# Reshaping an antibody against a NIPSNAP protein

The starting design is an antibody Fv modelled against a NIPSNAP domain-containing protein from Hyphomicrobiales. Its light chain makes most of the contacts, largely with the target's helices, and the third heavy-chain binding loop adds a little. Every structure and outcome here is computed, not measured.

Target: MAIFEMRTYTIRVGLLQDYLNLYHAEGHAIHCRFLGPSVAWFCSEVGELNQVIMIWRYDSHQDREERRERLYADPGWLAFIPKTRAFIERMENRIVKPAFFSPLQ

Starting design: VH: EVQLVESGPSLVKPSQTLSLTCSVTGDSITSGDSNWIRKFPGNKLEFMGYIDSSGGTFYKPSLKSRISITRDTSKNQYFLQLNSVTAEDTATYYCARVWVDEKKKPQPLGYWGQGTSVTVSS VL: DIQMTQTTSSLSASLGDGITISCRASQDIEFELNWYQQKPDGTVKLLIYYAKYLGSGVPSRFSGSGSGTDYSLTISNLEQEDIATYFCQQDILLPYTFGGGTKLEIK

Structure prediction before any mutation:
Amino acid sequence: MAIFEMRTYTIRVGLLQDYLNLYHAEGHAIHCRFLGPSVAWFCSEVGELNQVIMIWRYDSHQDREERRERLYADPGWLAFIPKTRAFIERMENRIVKPAFFSPLQ
Amino acid sequence: EVQLVESGPSLVKPSQTLSLTCSVTGDSITSGDSNWIRKFPGNKLEFMGYIDSSGGTFYKPSLKSRISITRDTSKNQYFLQLNSVTAEDTATYYCARVWVDEKKKPQPLGYWGQGTSVTVSS
Amino acid sequence: DIQMTQTTSSLSASLGDGITISCRASQDIEFELNWYQQKPDGTVKLLIYYAKYLGSGVPSRFSGSGSGTDYSLTISNLEQEDIATYFCQQDILLPYTFGGGTKLEIK
């Protein structure tokens, strides 16, 4: 049964655009190569500021584990990850299943 | 061969400033992050902060009001200053630096010094 | 801050045996888990990084595994030189944090 992972990163004040530029330039293609296309990417508009929200779809918890393991074996990904540490203040994730009426399945 | 050596006083009185030096050989301190870590009695480790290749710093929030990490690139040394010490600052202090493996995967605490024991006591 | 928990504070084992040391993070750390060996003389060495890769000069009898919040260090064919305290540490978020350590004794 498919699962969705909603990841929310709180970016340090003043660094949101710089983080997005870095991720887009150096991380996004690698990330998608291993996890497939993301479902969505959002930035906070109103409410809690400086957040990036991304959503990924997996066929199962095992599929998520296997794809992420392969991602963290990639030299390009491991060279990229340290560059993000100074940007990210908080990481949160939530794994959900679609409701039966959801347009995303 | 990369080597890190801590130096400084072994005894500091309460309310004074603890000042330590990390001397680095075999690599430039401008090539990556230079860290300070301490180990308390009871074997608990605490990351204190770093100075990066450009001279920017990060400090653990609980220490931010008392800590300063600086460097002298001409001597290839970096320094810890910890103000207003108490007995709770008694620890073994380590410097540690980034290691980059053969496949270009950097590790922030890949090289460690031998550690220097500091006691804060009257 | 991310809390790192090593529930076993000490272990005893015999030469030649294998042991496994566990580490749990308070949130998903996505393989950004390192293991360190601290010898009785106080010296510290990186053993494992990114959950599974060997540090410089580390023998292959050391291995790491895990994902998400749960990680393990395995030492096979224990030798006398393996007497040490073993710490896990996360580097996904600043400040970096360490587990409480697991002391290994050889009986």

Numbering runs sequentially along each chain. Each design is compared with the baseline, the best so far, and its substitutions are dropped unless it takes over that role.

## Heavy-chain P108→W + light-chain L93→M

Q: Heavy-chain P108 grazes target R85, and light-chain L93 rests against target I88 and M91. Would P108→W + L93→M be a predicted step backward?

A: Yes, a large one. W108 reaches target P82 and R85, but heavy-chain P106 loses target P82, and M93 trades its hydrophobic partners for target R90. Either substitution could be responsible.

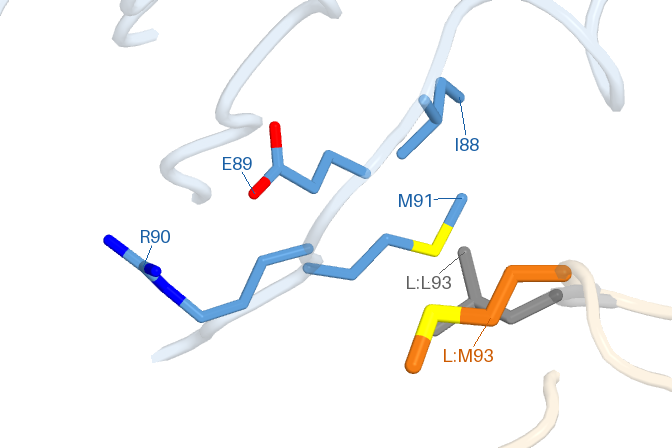
Light-chain L93→M near target I88, R90 and M91, with the old side chain gray, the new orange and target residues blue. Dashes in these pictures mark polar contacts in a single prediction; the description keeps to bonds found in a majority of the models.

## Heavy-chain P106→A

Q: Heavy-chain P106 lies against target P82. Say whether P106→A hurts or helps predicted binding.

A: Neither. Alanine keeps the contact, suggesting that the proline ring is dispensable.

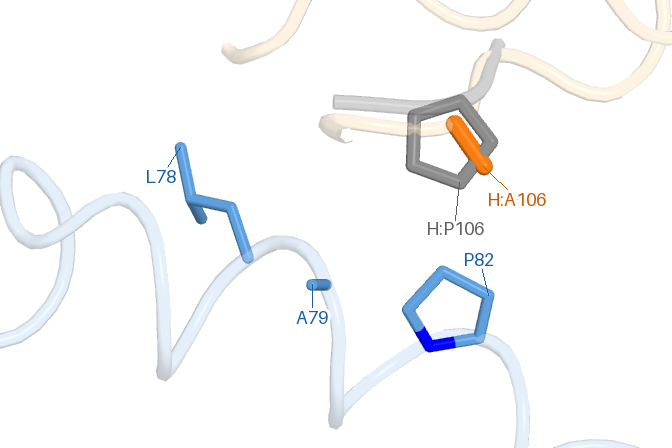
Heavy-chain P106→A beside target L78, A79 and P82.

## Light-chain F31→D + D91→Y

Q: Light-chain F31 nestles against target R68, E69 and Y72, while light-chain D91 forms a salt bridge and backbone hydrogen bond with target R85. Would F31→D + D91→Y improve predicted binding?

A: Probably not; it looks far worse, with no reliable placement. Losing the aromatic surface, the charge pair or both may explain it.

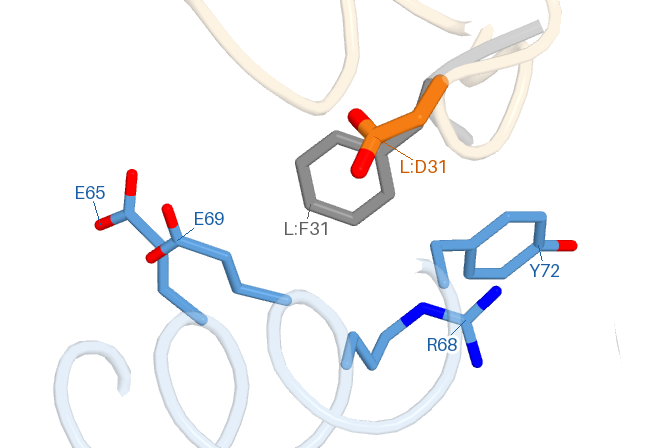
Light-chain F31→D, overlaid on the earlier pose, near target R68, E69 and Y72.

## Light-chain L94→D

Q: Light-chain L94 brushes target R12 and R85. Would L94→D set predicted binding back?

A: Yes, badly. D94 meets target R85 without forming a salt bridge, and heavy-chain P106 loses target P82. Partly burying an unpaired charge may be costly.

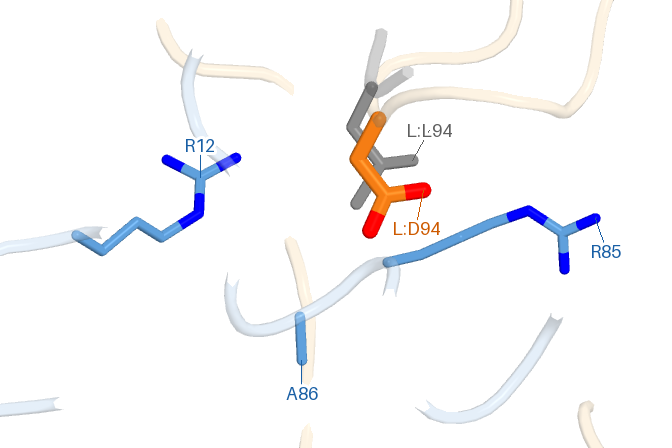
Light-chain L94→D beside target R12, R85 and A86.

## Light-chain K52→S + L93→V

Q: Light-chain K52 skims target A73 and E69, and light-chain L93 contacts target I88 and M91. Does K52→S + L93→V hurt or help in the model?

A: It hurts greatly, leaving the binding position uncertain. Valine may fall short of the hydrophobic patch, though the lost lysine could also matter.

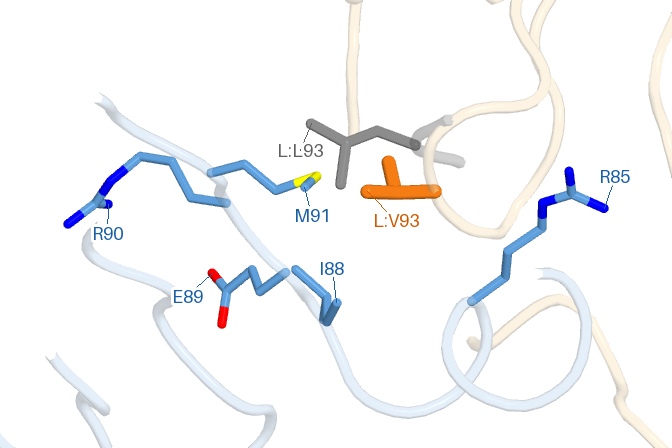
Light-chain L93→V near target I88, R90 and M91.

## Light-chain D28→Y + Y96→W

Q: Light-chain D28 pairs with target R64 but sits near the like-charged target E5; light-chain Y96 leans on target R85. Would D28→Y + Y96→W make a better predicted binder?

A: Probably not; it looks worse. W96 keeps target R85, and Y28 meets target N93. Light-chain E30 takes over the pairing with R64 and the proximity to E5, losing its hydrogen bond to target Y72. The repulsion seems merely relocated.

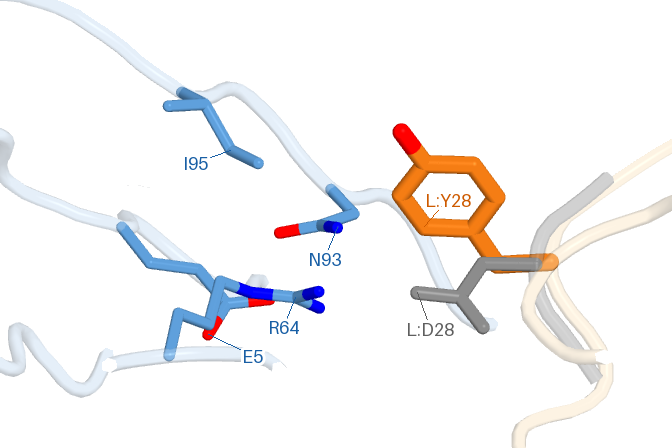
Light-chain D28→Y near target E5, R64 and N93.

## Light-chain Y53→F + I92→S

Q: Light-chain Y53 lightly touches target Y72, A73 and L78, and light-chain I92 sits against target M91. Would Y53→F + I92→S be a predicted step backward?

A: No, a step forward, and this becomes the baseline. F53 settles against target A73, while S92 only grazes target R85 and M91. Shedding a hydroxyl may suit the nonpolar helix surface, but neither substitution is tested alone.

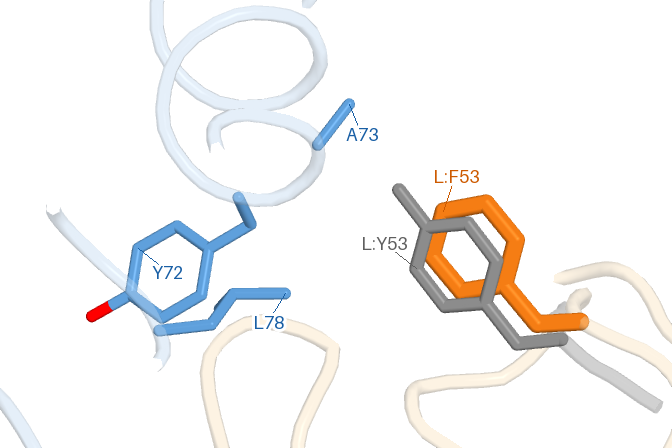
Light-chain Y53→F beside target Y72, A73 and L78.

## Light-chain E30→L + Y50→W + F53→L

Q: On the light chain, E30 forms salt bridges with target R7 and R68 and a hydrogen bond with target Y72, Y50 contacts target L78, and F53 contacts target A73. Say whether E30→L + Y50→W + F53→L hurts or helps predicted binding.

A: It hurts severely, and no dependable pose emerges. Lost polar bonds or poorly fitting replacements could be responsible.

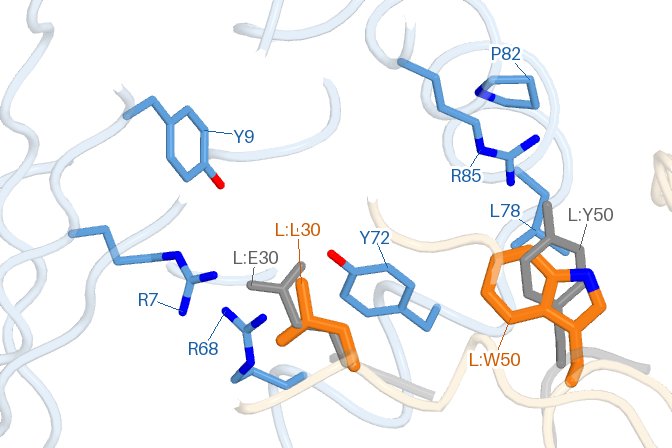
Light-chain E30→L + Y50→W near target R7, R68, Y72 and L78.

## Heavy-chain Q107→E

Q: Heavy-chain Q107 has no lasting target contact. Would Q107→E make the binder better in the model?

A: Probably, yes; it becomes the baseline. E107 makes no stable contact either. Light-chain F53 gains target L78 and light-chain D28 escapes target E5, while heavy-chain P106 loses target P82 and light-chain Q27 its hydrogen bond to target M91. The benefit seems indirect, and the contacts leave its cause unclear.

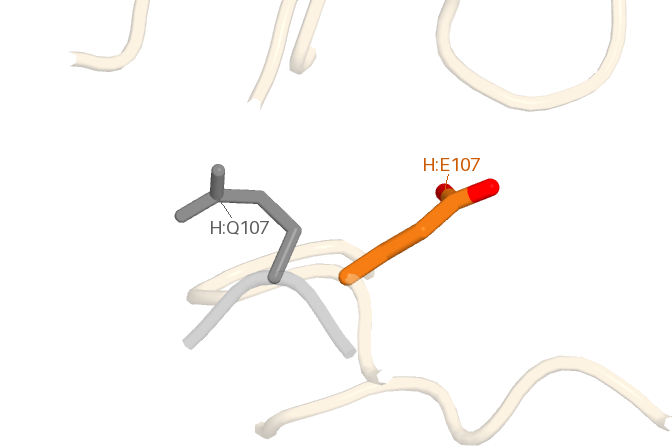
Heavy-chain Q107→E, with no target residue close enough to draw.

## Heavy-chain K104→R

Q: Heavy-chain K104 just reaches target A79. Would K104→R be a predicted step backward?

A: No, more like standing still. R104 keeps the charge and finds no steady partner, suggesting a peripheral position.

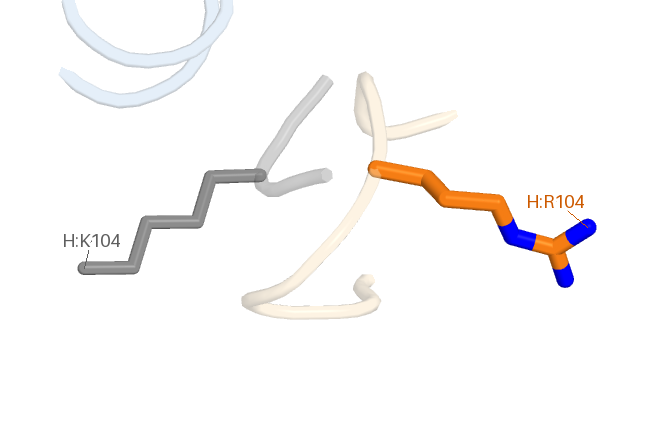
Heavy-chain K104→R, with the old binder overlaid on the new pose and no target residue close enough to draw.

## Light-chain Y50→W + L94→P

Q: Light-chain Y50 touches target L78 and hydrogen-bonds to its backbone, while light-chain L94 now rests on target R85. Does Y50→W + L94→P hurt or help predicted binding?

A: It hurts greatly; the model cannot place the antibody with confidence. Tryptophan is bulkier and lacks the hydroxyl, and proline constrains the loop. Either could spoil the fit.

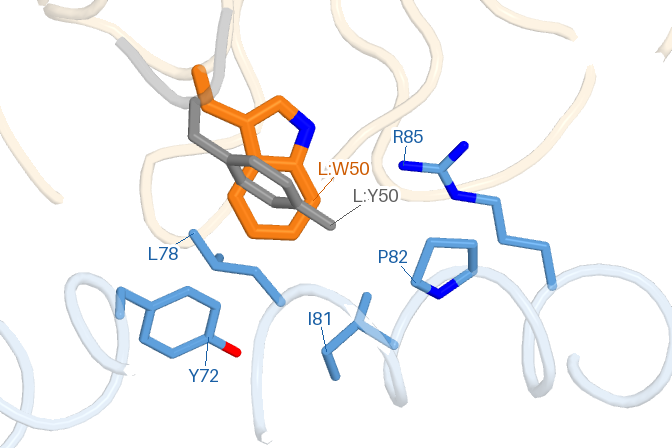
Light-chain Y50→W near target Y72, L78 and R85.

## Heavy-chain P106→N + light-chain E30→W

Q: Heavy-chain P106 now contacts target A79; light-chain E30 pairs with target R7 and R68 and touches target Y72. Would P106→N + E30→W improve predicted binding?

A: Probably not; it looks unchanged. N106 skims target L78 and A79, while W30 lies against R7, R68 and Y72. The broad ring, plus a new salt bridge from light-chain D28 to R68, may offset the lost charge pairs.

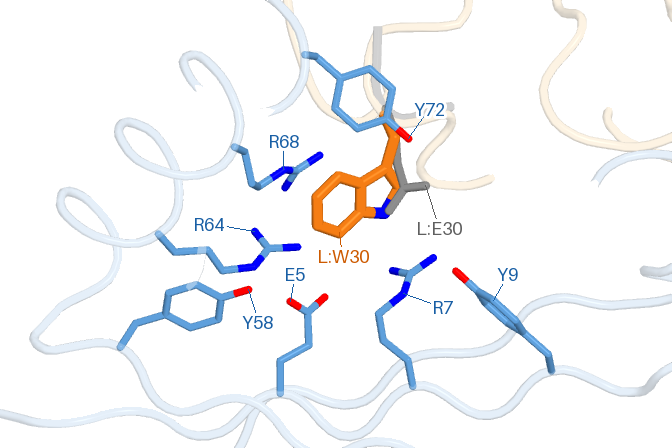
Light-chain E30→W among target R7, R68 and Y72.

## Heavy-chain F58→W + light-chain Y50→D

Q: Heavy-chain F58 grazes target R12, and light-chain Y50 holds target L78. Would F58→W + Y50→D set predicted binding back?

A: Yes, sharply, with no trustworthy pose. Aspartate seems a poor partner for the hydrophobic L78, although the larger ring at heavy-chain 58 may contribute.

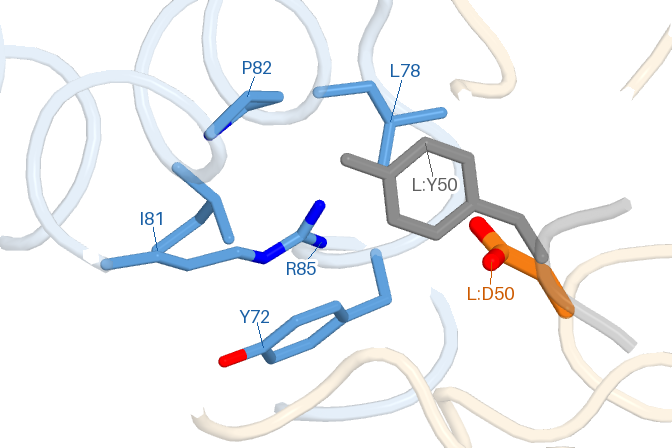
Light-chain Y50→D near target Y72, L78 and R85.

## Heavy-chain F58→I + P106→A + light-chain E32→Q

Q: Heavy-chain F58 brushes target R12, heavy-chain P106 contacts target A79, and light-chain E32 forms a salt bridge with target R85. Say whether F58→I + P106→A + E32→Q hurts or helps predicted binding.

A: It helps, and this becomes the baseline. I58 grazes target A86, A106 meets target L78, and Q32 hydrogen-bonds to R85 while resting against target Y72. Heavy-chain K105 also gains target P75. With light-chain D91 already pairing with R85, a neutral partner may suffice. P106→A alone made no difference on an earlier baseline, and the credit here cannot be divided.

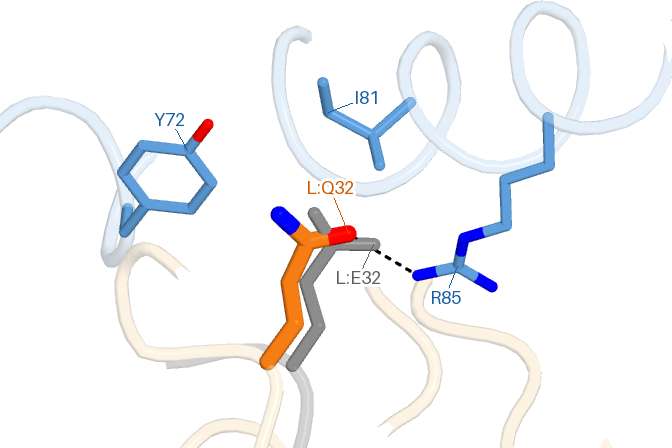
Light-chain E32→Q beside target Y72, I81 and R85.

## Light-chain S92→K

Q: Light-chain S92 lightly touches target R85 and M91. Would S92→K make a better predicted binder?

A: Probably not; it looks far worse. K92 contacts M91 and makes a backbone hydrogen bond with R85, but the antibody shifts, and heavy-chain K105 loses target P75. A long, positive side chain may be unwelcome in this arginine-rich area.

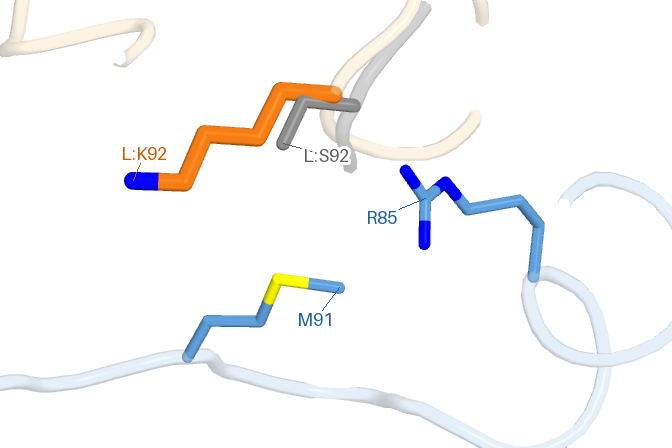
Light-chain S92→K beside target R85 and M91.

## Heavy-chain I58→V + light-chain D28→G + F53→K

Q: Heavy-chain I58 skims target A86, light-chain D28 now pairs with target R7, R64 and R68, and light-chain F53 contacts target A73. Would I58→V + D28→G + F53→K be a predicted step backward?

A: Yes, a large one. V58 still skims A86, K53 moves to target L78, and G28 has no steady partner. The lost salt bridges are a plausible cause, though not an isolated one.

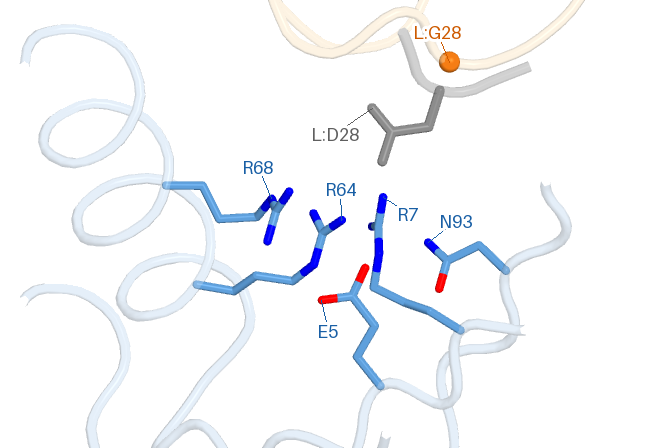
Light-chain D28→G near target R7, R64 and R68.

## Heavy-chain A106→L

Q: Heavy-chain A106 sits against target L78. Does A106→L hurt or help predicted binding?

A: It hurts greatly. Leucine keeps L78, but heavy-chain K105 loses target P75, light-chain Q32 loses target Y72, and light-chain K52 loses a salt bridge with target E69. The extra bulk may push neighbouring loops out of place.

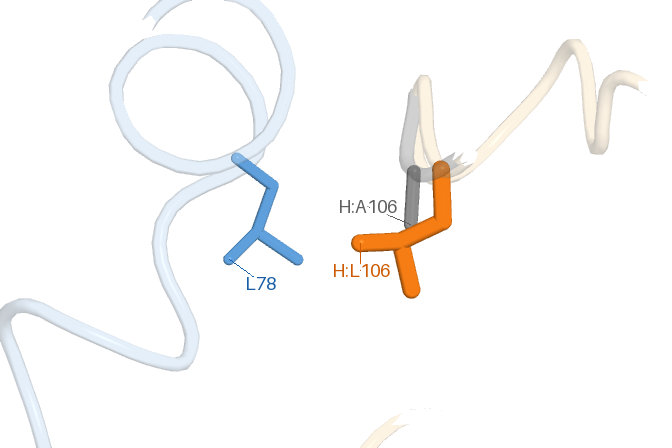
Heavy-chain A106→L beside target L78.

## What this target wants

The best design carries heavy-chain F58→I + P106→A + Q107→E and light-chain E32→Q + Y53→F + I92→S. Its interface is modelled confidently, and its predicted binding is far better than the starting design's.

Final design: VH: EVQLVESGPSLVKPSQTLSLTCSVTGDSITSGDSNWIRKFPGNKLEFMGYIDSSGGTIYKPSLKSRISITRDTSKNQYFLQLNSVTAEDTATYYCARVWVDEKKKAEPLGYWGQGTSVTVSS VL: DIQMTQTTSSLSASLGDGITISCRASQDIEFQLNWYQQKPDGTVKLLIYYAKFLGSGVPSRFSGSGSGTDYSLTISNLEQEDIATYFCQQDSLLPYTFGGGTKLEIK

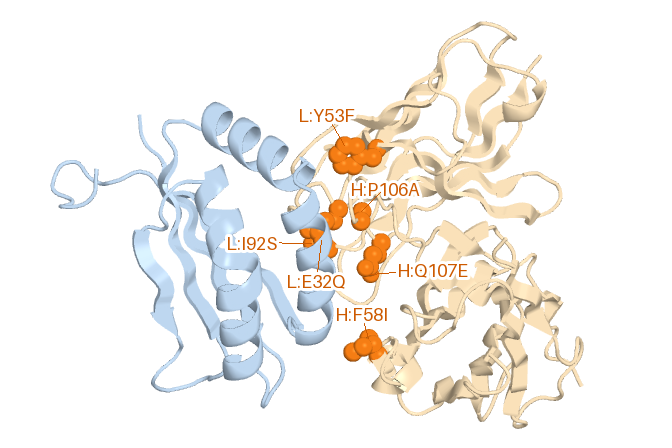
The final complex, target pale blue and binder pale orange, with side chains that differ from the start as orange spheres.

The predictions favor an interface carried by the light chain. Its acidic D28 and E30 face the target's R7, R64 and R68 cluster, although tryptophan at 30 is tolerated in one combination. Its aromatic F31, Y50 and F53 cover the helical surface around target Y72, A73 and L78. Target R85 suits light-chain D91 for charge, Q32 for hydrogen bonding and L94 for nonpolar contact, while light-chain L93 covers target I88. Much of this rests on combined substitutions, so individual roles remain inferred.

On the heavy chain, the predictions favor a compact residue at 106 and glutamate at 107. They disfavor leucine at heavy-chain 106, lysine at light-chain 92 and aspartate at light-chain 94, each tested alone. Every design replacing light-chain D28, Y50 or L93 also fares worse, so these look safest left in place.